# Designing an antibody Fv against a HicA family toxin

The target is a bacterial HicA family toxin from a type II toxin-antitoxin system.

Target sequence: MKREKLLAKARNNPKGLRFADLCKLAEDYGFRFRRQEGSHRIFRRDGVPRRLNFQPGRNGMAKEYQVHQLLELIDEYGEEG

Starting Fv, with each chain numbered sequentially: VH: EVQLQESGPSLVKPSQTLSLTCSVTGDSVKSILFSWIRKFPGNKLEYMGYIRYKDETNYHPSLKSRISITRDTSKNQYYLQLNSVTTEDTATYYCARGYLSYWGQGTSVTVSS VL: DIVLTQSPATLSVTPGDSVSLSCRASQSVDRLLHWYQQKSHESPRLLIKYVNQLASGIPSRFSGSGSGTDFTLSINSVETEDFGMYFCQQYSNNPYTFGGGTKLEIK

All structures and effects on binding described here come from computation, not measurement.

## Light chain loops and heavy CDR-H1 to CDR-H3

The first design makes the mutation light Y50M in CDR-L2, and it is a far poorer predicted binder than the starting Fv, our initial baseline. The tyrosine rests against target Y65 and Q69 and hydrogen bonds to target E72. Methionine has neither ring nor hydroxyl, which may explain why the variant cannot be placed reliably on the target.

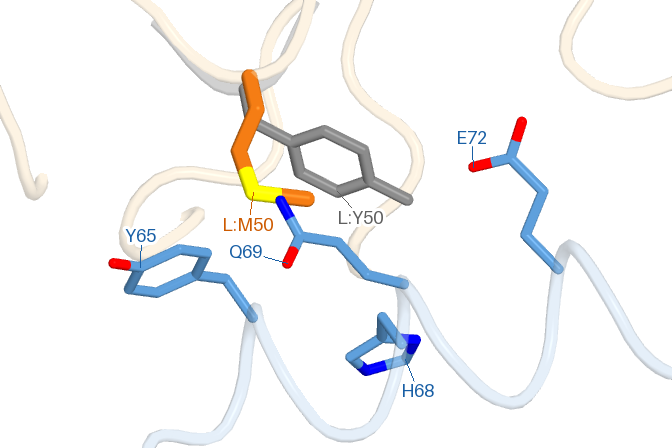
Light Y50M is overlaid on the baseline pose near target Y65, H68, Q69 and E72, with the old side chain gray, the new one orange and the target blue. Throughout, dashed lines are the polar contacts of just the one model drawn; the discussion ignores those that don't recur across predictions.

With heavy R97D in CDR-H3, computed binding goes down. The arginine only grazes target E76, and the variant's position is uncertain. Placing a negative charge beside that glutamate plausibly causes repulsion, even where direct contact is minimal.

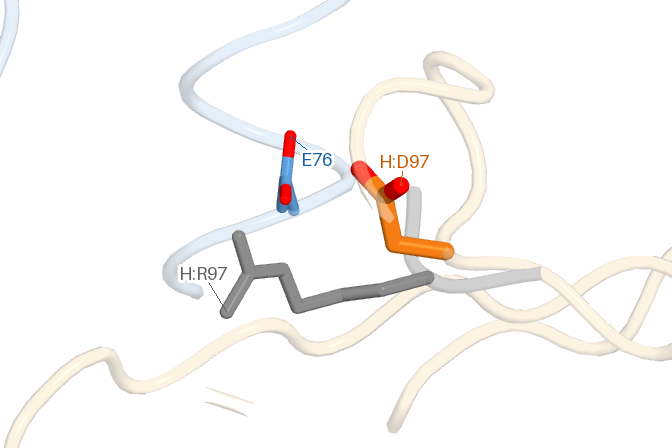
Heavy R97D is overlaid on the baseline pose beside target E76.

Next come heavy I32F and L33P with light D30N and R31K, and computed binding drops sharply. In the baseline, heavy I32 makes a backbone hydrogen bond with target E76 and touches target Y77 and G78, while heavy L33 leans on target D75. Light D30 sits near the like-charged target E64, and light R31 lies against target Y65. Proline could distort CDR-H1, but no dependable complex emerges and no single mutation can be blamed.

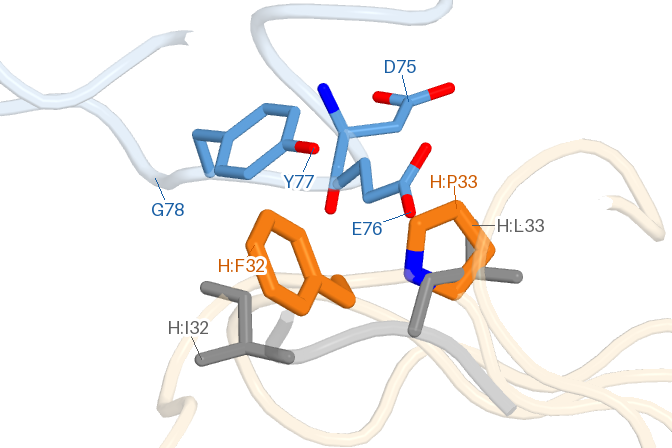
Heavy I32F and L33P are overlaid on the baseline pose alongside target D75, E76, Y77 and G78.

Light R31E alone, in CDR-L1, gives a much poorer predicted binder. Arginine can lay its flat, positive end against an aromatic ring such as target Y65. Glutamate is a poor substitute and brings negative charge toward a patch that includes target E64, possible reasons why no clear binding mode remains.

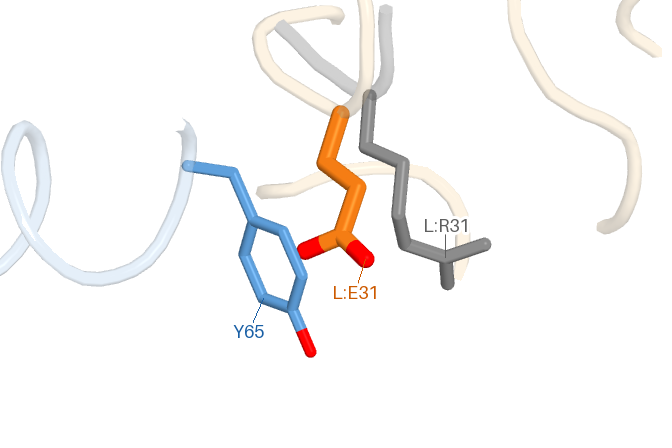
Light R31E is overlaid on the baseline pose next to target Y65.

Combining heavy S31G and L33Q with light R31M and L32V sends computed binding far down. Glycine removes the hydroxyl that heavy S31 offers target E76, and glutamine changes the contact with target D75. The light mutations alter the residues covering target Y65 and H68. Without a trustworthy structure, these effects cannot be separated.

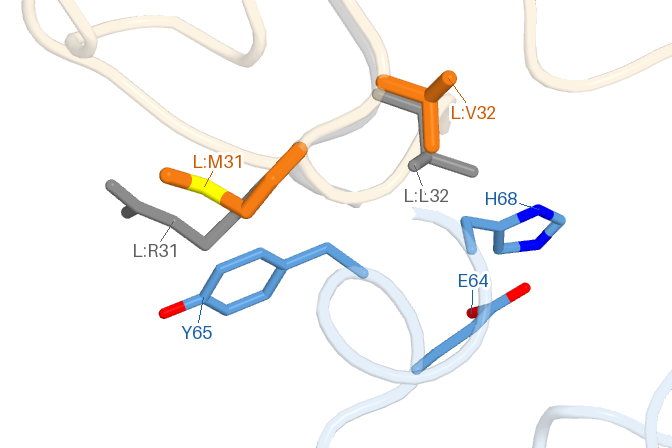
Light L32V and R31M are overlaid on the baseline pose near target E64, Y65 and H68.

The design carrying heavy I32W, R52Y and Y99F plus light R31M is a far poorer predicted binder. In the baseline, target D75 forms a salt bridge with heavy R52 and a hydrogen bond with heavy Y99, and the mutations remove the charge and hydroxyl responsible. That may matter, but so may the bulky tryptophan or the lost light chain arginine, and the docking is too uncertain to tell.

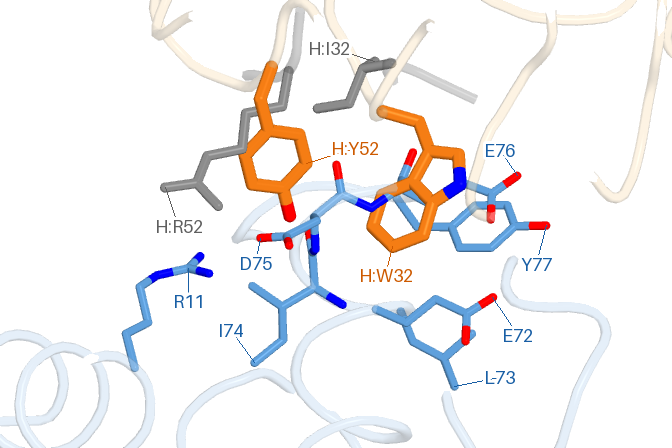
Heavy R52Y and I32W are overlaid on the baseline pose with target R11 and the stretch from E72 to Y77.

Light Y50I lowers computed binding greatly, again leaving the Fv without a reliable placement. Like methionine, isoleucine cannot reproduce the hydrogen bond to target E72 or the ring's flat surface. Hydrophobicity alone appears insufficient here.

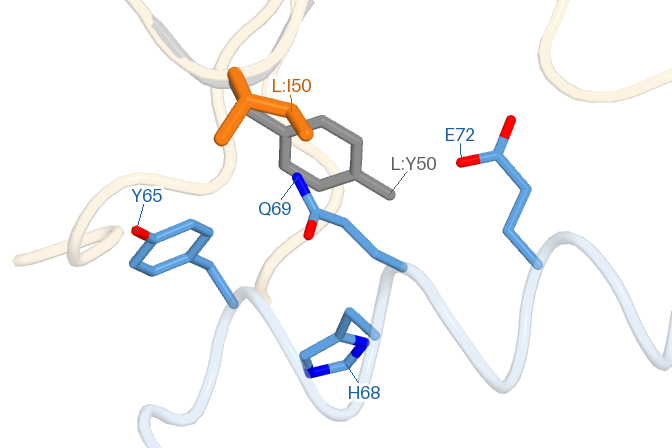
Light Y50I is overlaid on the baseline pose near target Y65, H68, Q69 and E72.

## Light CDR-L3, CDR-L2 and the heavy loops

With light S92Y in CDR-L3, computed binding goes up. The serine has no consistent contact with the target, whereas tyrosine lies against target E64 and hydrogen bonds to it. The longer reach seems to outweigh the loss of a hydrogen bond between light Q53 and target Q69. This design becomes the baseline.

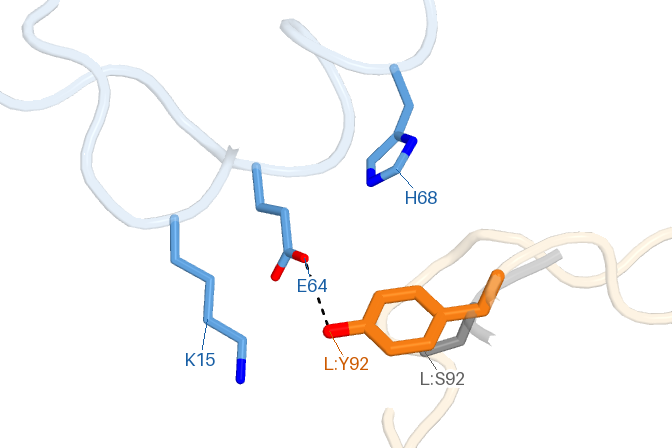
Light S92Y is shown with target K15, E64 and H68.

Light Q53E in CDR-L2 makes a better predicted binder. The glutamine now only brushes target Q69, while glutamate forms a salt bridge with target R50. Although much of this target surface is acidic, the local partner is positive, which likely explains the gain. The mutation joins the baseline.

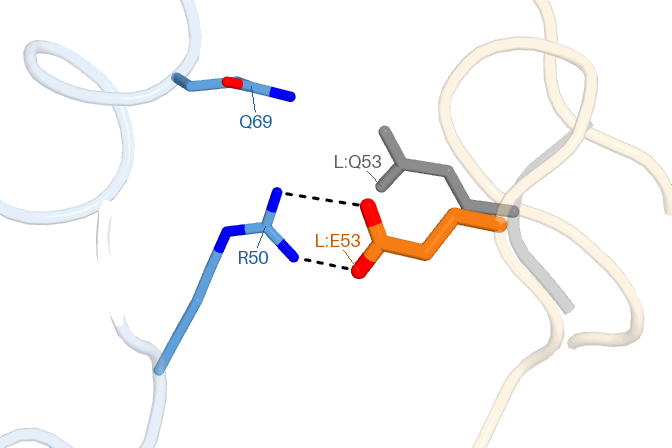
Light Q53E is shown with target R50 and Q69.

Heavy Y53N and R97I, together with light Y50Q and E53Q, bring computed binding down steeply. Heavy Y53 had engaged target D75, G78 and E79, and heavy R97 had skimmed target E76. The light mutations remove the tyrosine bonded to target E72 and the charge paired with target R50. No convincing complex forms. Losing light Y50 is a reasonable suspect given the earlier designs, but it is not isolated here.

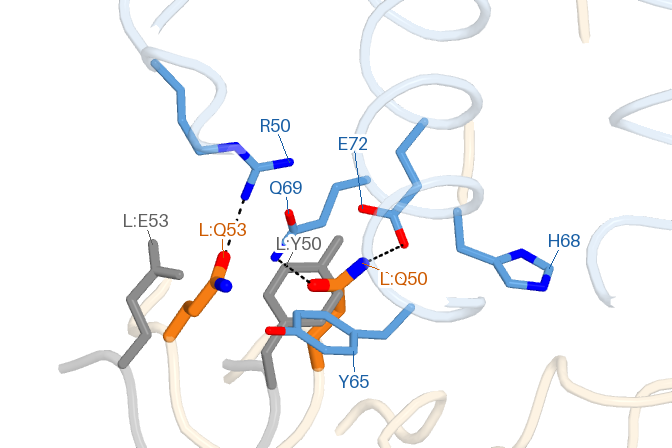
Light Y50Q and E53Q are shown with target R50, Y65, H68, Q69 and E72.

## Heavy CDR-H1

Heavy L33H is a poorer predicted binder than the baseline. Histidine touches target D75 and E76 just as leucine does, while heavy V29 loses contact with target P49. A subtle loop shift is possible, but the contacts offer no clear explanation.

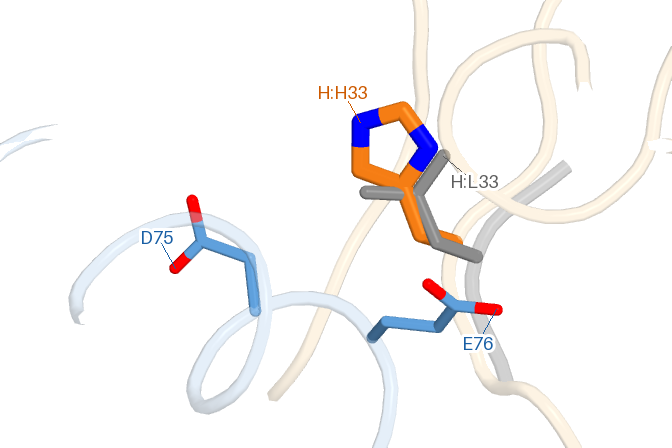
Heavy L33H is shown with target D75 and E76.

When heavy S31G is made alone, computed binding goes down. Serine lies against target E76 and hydrogen bonds to it, while glycine only skirts target D75 and G78. Heavy I32 and L33 also lose interactions with target E76, and heavy V29 leaves target P49. New contacts link heavy L33 to the target D75 backbone, heavy R52 to target R11 and heavy S101 to target E76, but apparently do not compensate.

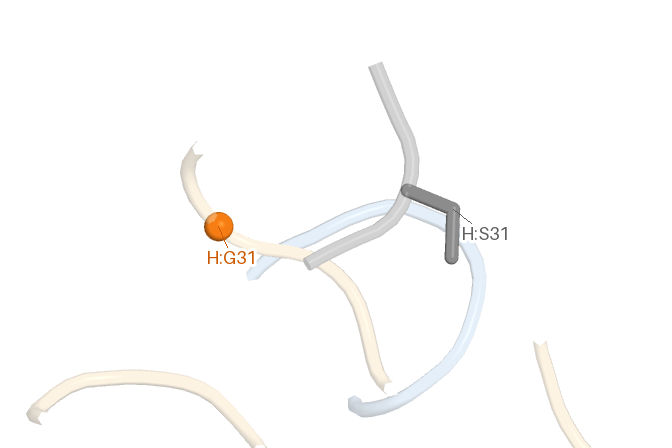
Heavy S31G is shown with the baseline overlaid on the new pose, and no target residue is near enough to appear.

## Heavy CDR-H2, CDR-H3 and the light loops

Heavy Y53S and Y99R with light L32V and A55E produce a far better predicted binder. Heavy Y99 had hydrogen bonded to target D75, whereas arginine forms a salt bridge there and lies along target L71 and E72. Heavy S53 retains a hydrogen bond to target E79 while giving up the tyrosine's broader contacts. Light V32 still touches target Y65 and H68, and light position 55 has no lasting contact before or after.

Elsewhere, heavy S101 replaces heavy S31 in bonding to target E76, heavy L33 gains a backbone bond with target D75, heavy R52 meets target R11, and heavy V29 leaves target P49. The new salt bridge is an appealing explanation, but the credit belongs to the set, which is carried into the baseline. Light L32V also appeared in a much poorer predicted binder, so a combination says little about any one member.

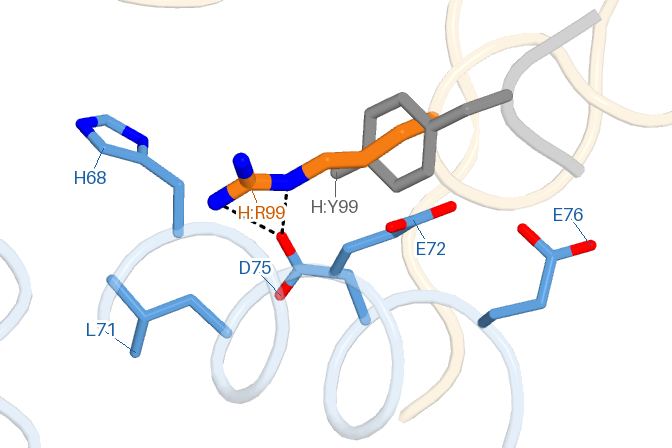
Heavy Y99R is shown with target H68, L71, E72, D75 and E76.

Computed binding falls with heavy K54N in CDR-H2. The lysine only just reaches target E4, and asparagine makes no persistent contact. Heavy S53 loses its hydrogen bond to target E79, although heavy R52 and R97 gain salt bridges with target D75 and E76, respectively, and heavy I32 meets target D75. Lysine may help through longer-range attraction to the acidic surface. Added salt bridges evidently do not guarantee a better prediction.

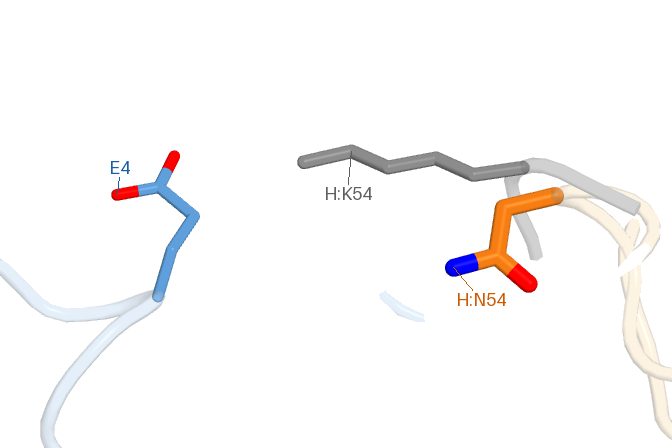
Heavy K54N is shown with target E4.

The combination of heavy S53R with light D30R, Y50K and Y92L is a much poorer predicted binder. It replaces residues that hydrogen bond to the target: heavy S53 to E79, light D30 to the Y65 backbone, light Y50 to E72 and the H68 backbone, and light Y92 to E64. The resulting placement is unreliable and the cause unresolved, but extra positive charge does not appear to make up for these specific contacts.

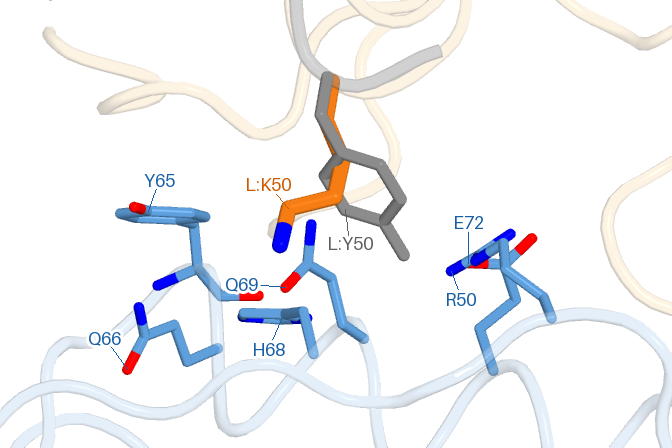
Light Y50K is overlaid on the baseline pose with target R50, Y65, Q66, H68, Q69 and E72.

## The whole interface

The best design carries heavy Y53S and Y99R and light L32V, Q53E, A55E and S92Y. It is a far better predicted binder than the starting Fv, with a confidently modelled interface.

Final sequence: VH: EVQLQESGPSLVKPSQTLSLTCSVTGDSVKSILFSWIRKFPGNKLEYMGYIRSKDETNYHPSLKSRISITRDTSKNQYYLQLNSVTTEDTATYYCARGRLSYWGQGTSVTVSS VL: DIVLTQSPATLSVTPGDSVSLSCRASQSVDRVLHWYQQKSHESPRLLIKYVNELESGIPSRFSGSGSGTDFTLSINSVETEDFGMYFCQQYYNNPYTFGGGTKLEIK

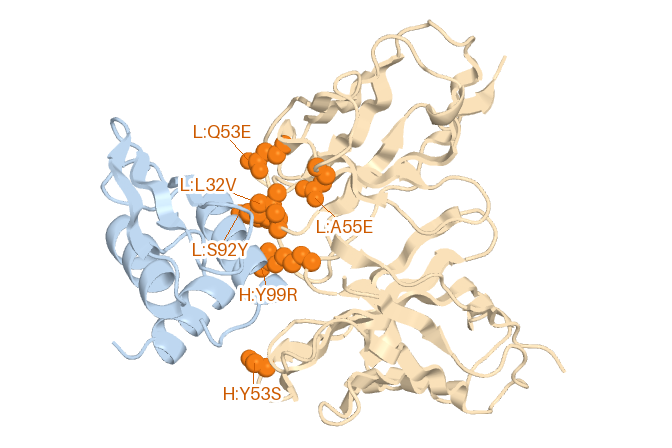
The final complex shows the target in pale blue, the Fv in pale orange and the side chains that differ from the start as orange spheres.

Along the target helix from E64 to E72, the predictions favor tyrosines that both pack and hydrogen bond: light Y50 at target E72 and light Y92 at target E64. They also favor arginine over glutamate at light 31, against target Y65. Light V32 supplies hydrophobic contact with target Y65 and H68, and light K49 pairs with target E72. Glutamate is preferred at light 53, although in the final model it bonds to target Q69 instead of R50.

Around target D75, E76 and E79, the predictions favor positive side chains and hydrogen bond donors. Heavy R99 pairs with target D75, heavy R97 and S101 engage target E76, and heavy S31 and S53 reach target E79, though heavy R99 and S53 were never tested alone. Heavy L33 and K54 are also worth keeping. The predictions argue against replacing light Y50, putting acids at light 31 or heavy 97, trimming heavy S31 to glycine, or exchanging several established hydrogen bonds for positive charge.